# Minibinder design against a putative restriction endonuclease domain-containing protein from Pseudomonadota

Target sequence: MTALRKVTYLSEQEYLASELIAEVRHEYIDGQIYAMAGAGENHNRISLNIGFHLRAAARGGHCGVFLSDMKLKIAWQKAYYYPDVMLVCNRQDEGEYFKQLPCLIAEVLSPSTNKVDRREKLWAYQKIPSLRYYLLVSANRENVEYFVRNSQDEWQSALLEVDETLTVECENYQAVLSLSNIYEDVVFDD

Starting binder sequence: GKPFNDLSDEEKQEFLAWMKEYNPPLYERLMRRVAKQPGGSYDNPDIQVVLSVMLSIYRRLHQ

Predicted starting complex, target first:
Amino acid sequence: MTALRKVTYLSEQEYLASELIAEVRHEYIDGQIYAMAGAGENHNRISLNIGFHLRAAARGGHCGVFLSDMKLKIAWQKAYYYPDVMLVCNRQDEGEYFKQLPCLIAEVLSPSTNKVDRREKLWAYQKIPSLRYYLLVSANRENVEYFVRNSQDEWQSALLEVDETLTVECENYQAVLSLSNIYEDVVFDD
Amino acid sequence: GKPFNDLSDEEKQEFLAWMKEYNPPLYERLMRRVAKQPGGSYDNPDIQVVLSVMLSIYRRLHQ
Repeated sequence: MTALRKVTYLSEQEYLASELIAEVRHEYIDGQIYAMAGAGENHNRISLNIGFHLRAAARGGHCGVFLSDMKLKIAWQKAYYYPDVMLVCNRQDEGEYFKQLPCLIAEVLSPSTNKVDRREKLWAYQKIPSLRYYLLVSANRENVEYFVRNSQDEWQSALLEVDETLTVECENYQAVLSLSNIYEDVVFDD
Repeated sequence: GKPFNDLSDEEKQEFLAWMKEYNPPLYERLMRRVAKQPGGSYDNPDIQVVLSVMLSIYRRLHQ
């Protein structure tokens, strides 16, 4: 009798358990895993700057700010991601190893940061009912594209201008982001 | 079913051999993590979660 082939579909339970002992983090989409590349200094500084300003505004309140070690679960897609920054203002979102109901997601983009198509993430994230803000932040130059869900559940996008501020409003929460505070202490080549 | 720590040595060896064939990369990572524990113990909570999940799969496939 021939030995059975190794399983090619990884269950969500298997994935979550394996990530506890993983040497690198993996994104997961419906049975398949995708290793994440490491990030450089600018990526780290930018993520920290965004997290810092969001966290400062969360002091004494109910919102949590999470960096790239916290998973985002998208249940209908059977997917798990590691956004660079998440803001979660839903008290019911109590998962120790993943969140499901962020108000804001920020992704810091470099050529090597993610193996999953950006279009796929944009499409999936826009279906998260709690999500109000999705930021695409360049690690290579001062450039932030943001998507905001309005009161009619419509998504609008824009580039953050030099003299502009983005007011992040979630349940009983307000923070202000600008290019200058996102890119503080970040030095680009050239 | 019984937790991994309550299995006999023979049962543990049989399960781990199956795991090595079923998901070799996970098995190798698990054994590296165990080797870093004091005395090569399986008692680490993360290791126990992996063992619990994989035992559940093992039992379902061998009903």

All structures and binding effects reported here were predicted by computation, not measured.

## 1. R29M and I57R

Relative to the starting binder, R29M with I57R strengthened the predicted interaction. In binder helix 3, I57 had packed against target E14, whereas R57 formed a salt bridge with it, a plausible source of the gain. In helix 2, M29 kept arginine's light contact with target S18, I21, A22 and H26 and also reached I33. Elsewhere, binder K36 gained a salt bridge to target E23, and binder R33 a hydrogen bond to the target's I21 backbone. This variant became the baseline.

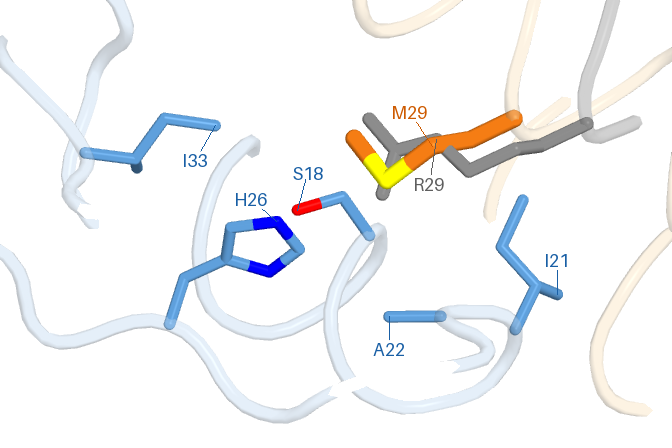
R29M beside target S18, I21, A22, H26 and I33, with the old side chain gray, the new one orange and target residues blue. Here and below, any dashes link polar atoms that lie close in one sampled model; only those that persist from model to model count as bonds in the text.

## 2. R33L and V50P

For predicted binding, R33L with V50P was a large step backward, and the baseline stayed. Binder R33, in helix 2, had hydrogen-bonded to the backbone of target L20 and I21, while V50, in helix 3, had packed against target A17 and I21. The variant could not be reliably placed on the target. Leucine's side chain cannot hydrogen-bond and proline disrupts helices, so either may have contributed.

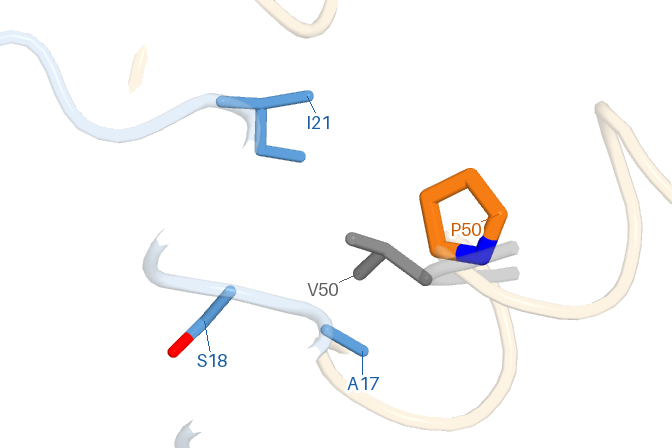
V50P with target A17, S18 and I21.

## 3. I47M and V53A

Introduced into the baseline, I47M and V53A produced a predicted loss in binding and were dropped. In binder helix 3, I47 had only grazed target I21, but V53 had rested against target Q13, E14 and A17. No dependable binding mode emerged. Alanine may have underfilled that site, though its effect was not separated from methionine's.

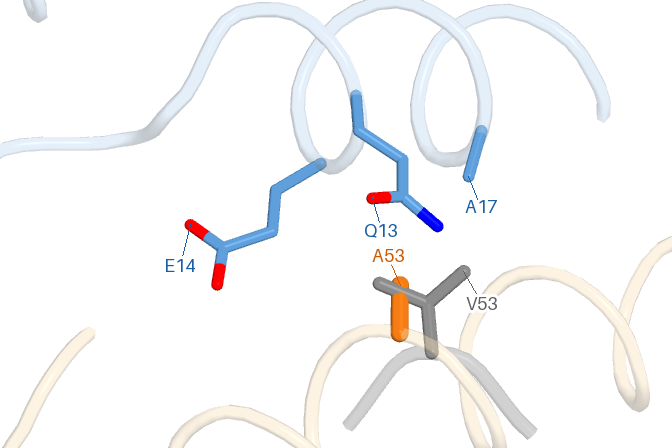
V53A with target Q13, E14 and A17.

## 4. V49K

The V49K variant was predicted to bind about as well as the baseline, which was retained. In binder helix 3, valine had packed against target A17 and L20, and lysine kept only L20. Binder R33 also lost its hydrogen bond to the target's I21 backbone. Lysine's hydrocarbon stem may have stood in adequately for valine.

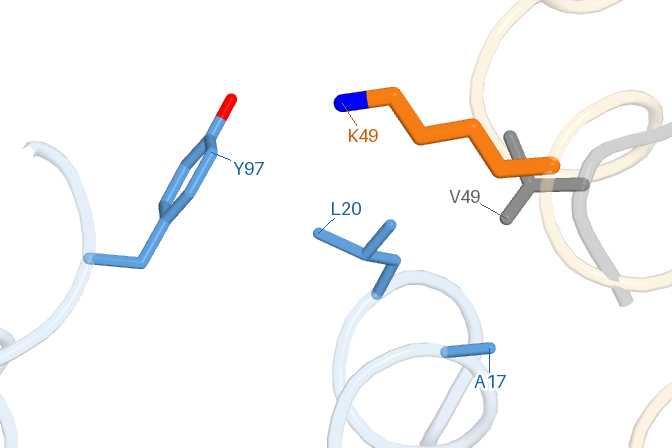
V49K with target A17, L20 and Y97.

## 5. E21M and R33M

The predicted outcome for E21M with R33M was a large loss against the baseline, so neither was kept. Binder E21, in helix 1, had no stable target contact, whereas R33 had both packed against target I21 and hydrogen-bonded to the backbone there. The variant's placement was uncertain. A second failure with a nonpolar residue at binder position 33 suggested that its charge or polarity mattered, although both failures involved another substitution.

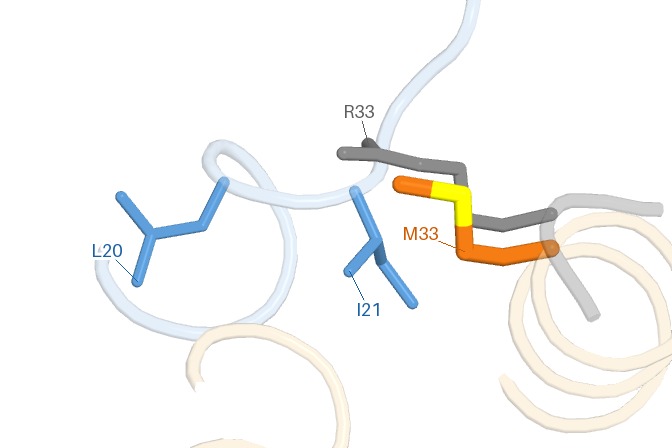
R33M with target L20 and I21.

## 6. R33K and S56D

R33K with S56D had the predicted advantage over the baseline and replaced it. Binder K33 still packed against target I21 but lacked arginine's hydrogen bonds to the target backbone, which were therefore apparently dispensable. Position 56, in binder helix 3, made no lasting target contact as serine or aspartate. The contacts did not explain the gain, but lysine preserved the positive charge that leucine and methionine had removed.

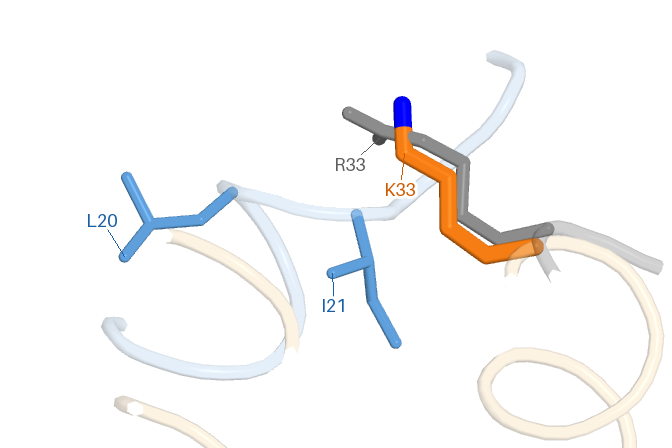
R33K with target L20 and I21.

## 7. R32P and V53A

Relative to the baseline, R32P with V53A made the predicted interaction much weaker, and both were discarded. No trustworthy complex was obtained. Binder R32 had formed a salt bridge with target E23, and proline would both remove it and strain helix 2. Alanine again shortened binder V53, which had packed against target Q13, E14 and A17. Either could account for the loss.

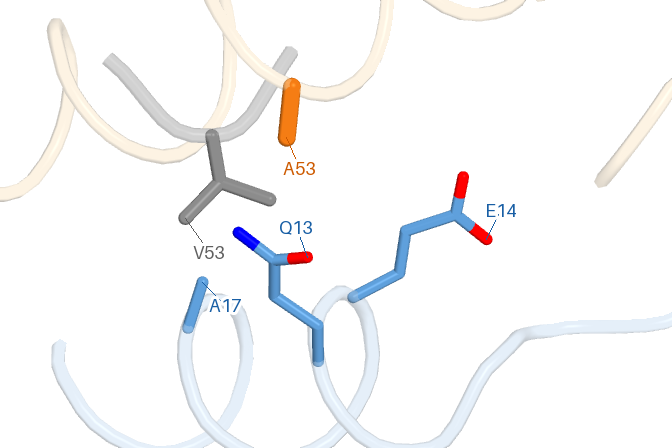
V53A with target Q13, E14 and A17.

## 8. Y22K and D46S

In predicted binding, Y22K with D46S fell far behind the baseline and was not adopted. Binder Y22, in helix 1, had brushed target T8 and E14, and D46, in helix 3, had packed against target L20. The variant had no well-defined position on the target, and those modest contacts did not readily explain so large a drop.

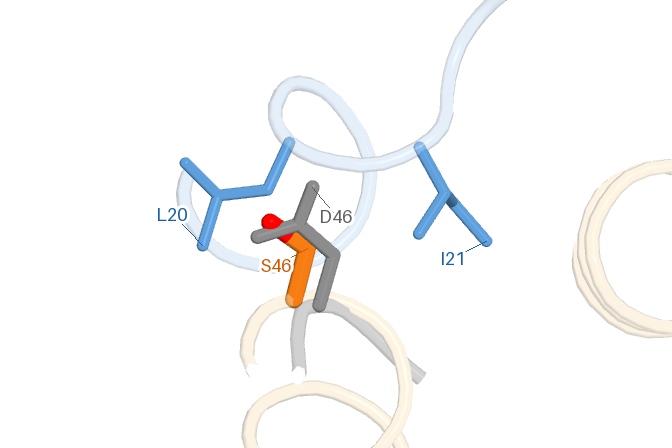
D46S with target L20 and I21.

## 9. K33M and V50G

Added to the baseline, K33M and V50G produced a large predicted loss and were rejected. Binder K33 and V50 had both packed against target I21, with V50 also covering target A17. The variant did not dock convincingly. Methionine removed the charge at binder position 33, while glycine removed a packing side chain and may have loosened helix 3.

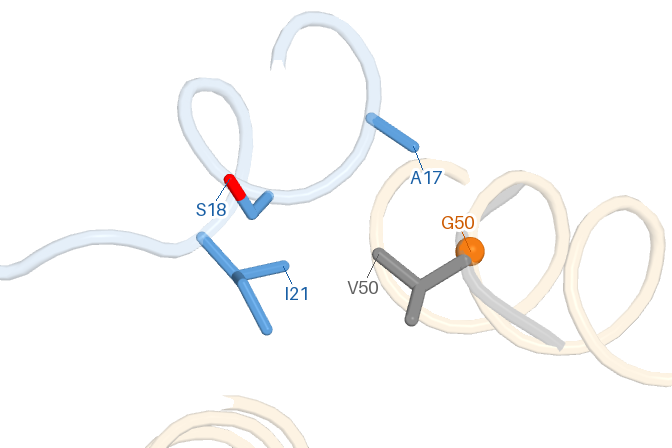
V50G with target A17, S18 and I21, with the variant laid onto the earlier design's pose.

## 10. P25I

The P25I variant was predicted to bind better and became the baseline. Proline, in binder helix 2, had no persistent target contact, whereas isoleucine lightly touched I33 on a target strand. This small hydrophobic contact may have helped, as may a change in local backbone flexibility.

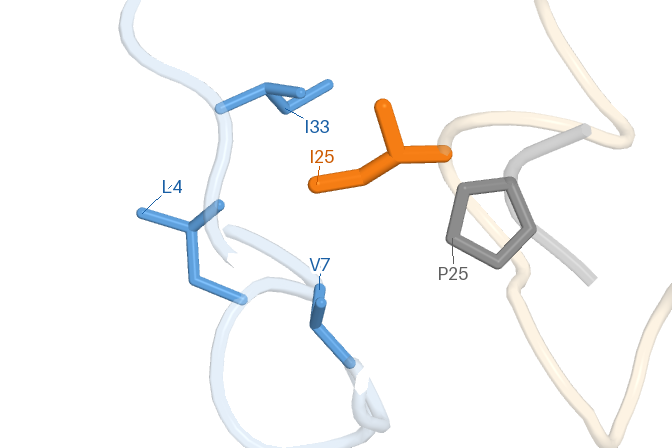
P25I with target L4, V7 and I33.

## 11. I25P and M29A

The predicted result for I25P with M29A was a loss, leaving the baseline unchanged. Restoring binder P25 removed the light contact with target I33. Binder M29 had packed against target S18 and A22, but alanine only grazed target I21. Binder Y22 also lost a backbone hydrogen bond to target T8. New packing by binder Y22 on target V7, and by binder L26 on target I21, apparently did not compensate.

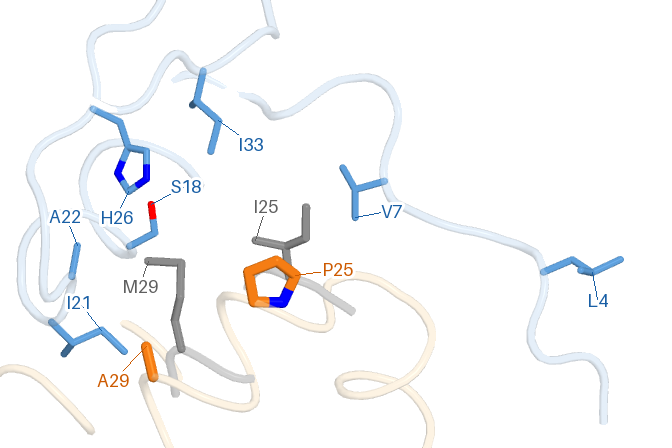
M29A and I25P with target L4, V7, S18, I21, A22, H26 and I33.

## 12. E28D

E28D against the baseline was a predicted tie, and it was not kept. Neither residue, in binder helix 2, held a stable target contact, consistent with a shorter side chain of the same charge making little difference.

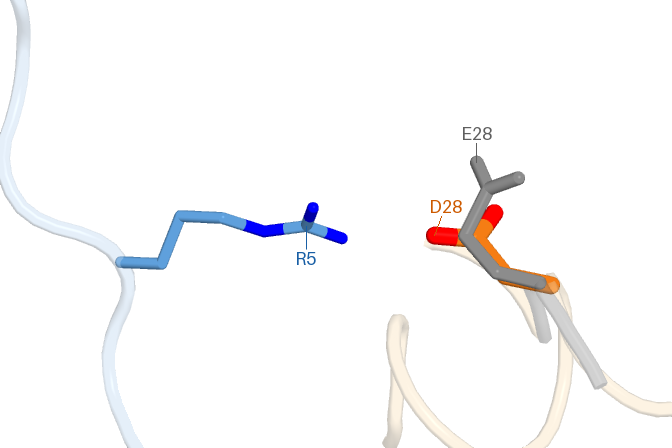
E28D with target R5.

## 13. N23F, P24D and E28D

Together, N23F, P24D and E28D strengthened the predicted interaction, and all were carried into the new baseline. In a binder loop, N23 had just reached target L10, whereas F23 packed against target T8 and L10. Binder R57 gained a hydrogen bond to the target's Y9 backbone. Binder positions 24 and 28 had no sustained target contact before or after. The aromatic packing was a plausible contributor, but only E28D had been tried alone, with no clear effect.

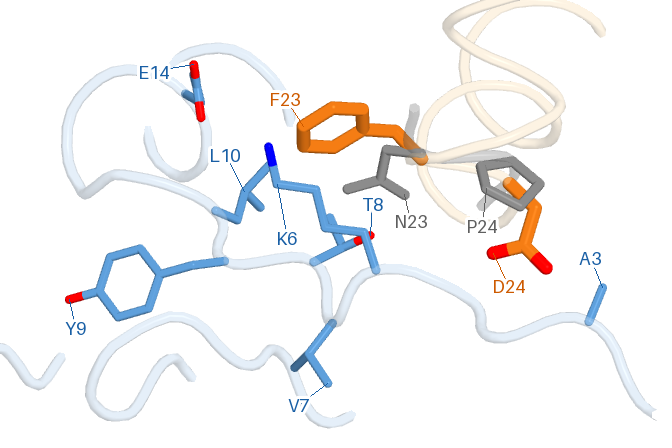
N23F and P24D with target A3, K6, V7, T8, Y9, L10 and E14.

## 14. F23S and L26I

For predicted binding, F23S with L26I was neither a gain nor a loss, so the baseline stood. Binder S23 gave up phenylalanine's packing and only skimmed target L10, and binder R57 lost its hydrogen bond to target Y9. However, I26, in binder helix 2, kept leucine's contact with target S18 and added L10. Binder Y22 gained packing on target T8 and E14 and a hydrogen bond to E14. These neighbors may have made up for the missing ring.

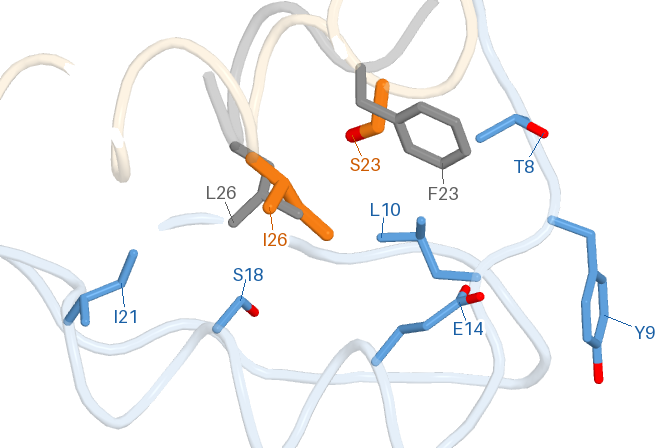
L26I and F23S with target T8, Y9, L10, E14, S18 and I21.

## 15. R32H and V50I

The variant carrying R32H and V50I was predicted to bind about as well as the baseline and did not replace it. Binder H32 exchanged the salt bridge with target E23 for a hydrogen bond and packing. Binder I50 kept valine's contacts with target A17 and I21 and added S18. Binder L26 gained packing on target L10, while binder M29 and L30 lost theirs on target S18, I21 and A22. The changes appeared to balance.

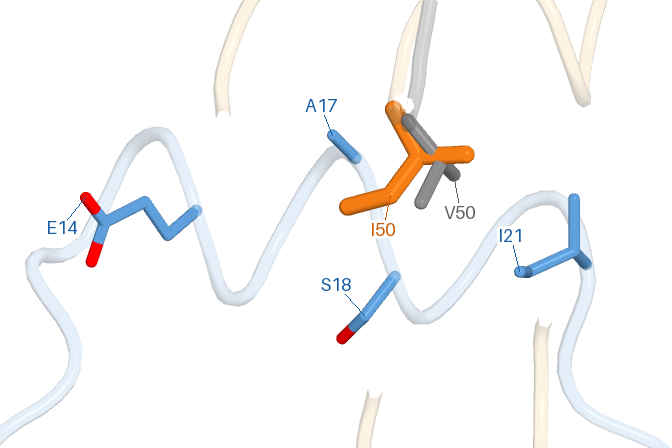
V50I with target E14, A17, S18 and I21.

## 16. M29A and R57I

The predicted outcome for M29A with R57I was a large loss, and the baseline was retained. Binder M29 had packed against target S18, A22 and H26, while R57 had paired with target E14 and hydrogen-bonded to the target's Y9 backbone. No reliable bound arrangement was found. Alanine lacks methionine's reach and isoleucine cannot make those polar contacts, so both helices may have lost their hold.

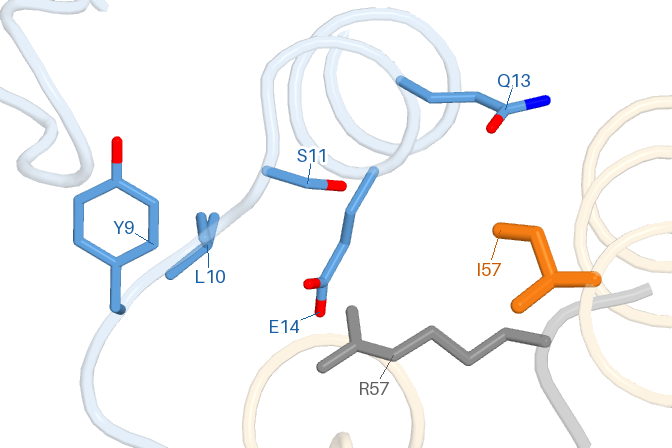
R57I with target Y9, L10, S11, Q13 and E14.

## 17. E21R and Y22E

E21R with Y22E tied with the baseline in predicted binding and was not adopted. Binder position 21 still had no stable target contact, and E22 preserved tyrosine's backbone hydrogen bond to target T8. Such a bond need not depend on the side chain, which may explain the tolerance here, although the earlier variant containing Y22K had fared badly.

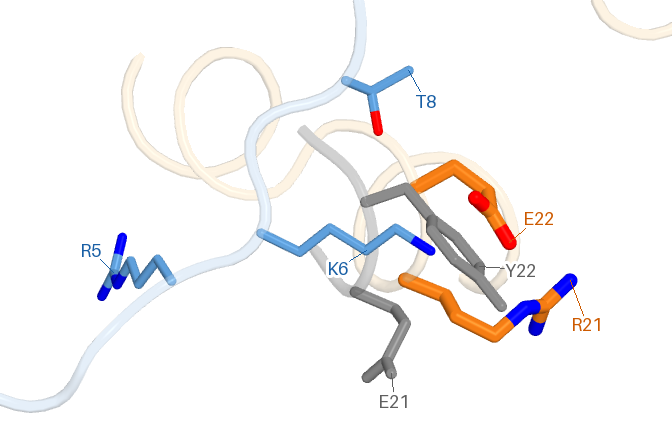
Y22E and E21R with target R5, K6 and T8.

## Final design

The best design was variant 13, predicted to bind far better than the starting binder. It carried N23F, P24D, P25I, E28D, R29M, R33K, S56D and I57R.

Final binder sequence: GKPFNDLSDEEKQEFLAWMKEYFDILYDMLMRKVAKQPGGSYDNPDIQVVLSVMLDRYRRLHQ

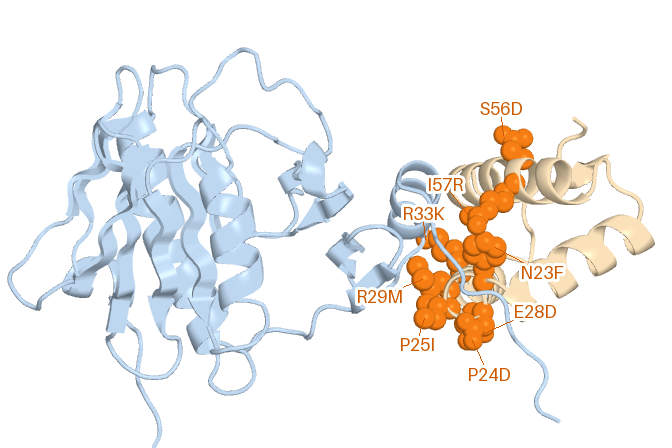
The final complex, with the target pale blue, the binder pale orange and side chains that differ from the start as orange spheres.

## What the target wants from a binder

The predictions favored nonpolar packing along the target helix bearing A17, S18, L20 and I21, supplied by binder L26, M29, L30, V49, V50 and V53. Binder position 49 also tolerated lysine, and position 50 accepted isoleucine alongside R32H. Hydrophobic binder residues at 23 and 25 were favored near target T8, L10 and I33, although F23 could be given up alongside L26I.

Around this patch, the favored designs placed positive charges against the target's glutamates: binder R57 at E14, and binder R32 and K36 at E23. They also kept a long, positive side chain at binder position 33, against target I21.

The predictions argued against nonpolar residues at binder position 33, alanine at 29 or 53, glycine at 50, proline at 32 or 50, and isoleucine at 57. Y22K with D46S was also disfavored. Each of these losses came from paired substitutions, so the individual warnings remained inferences.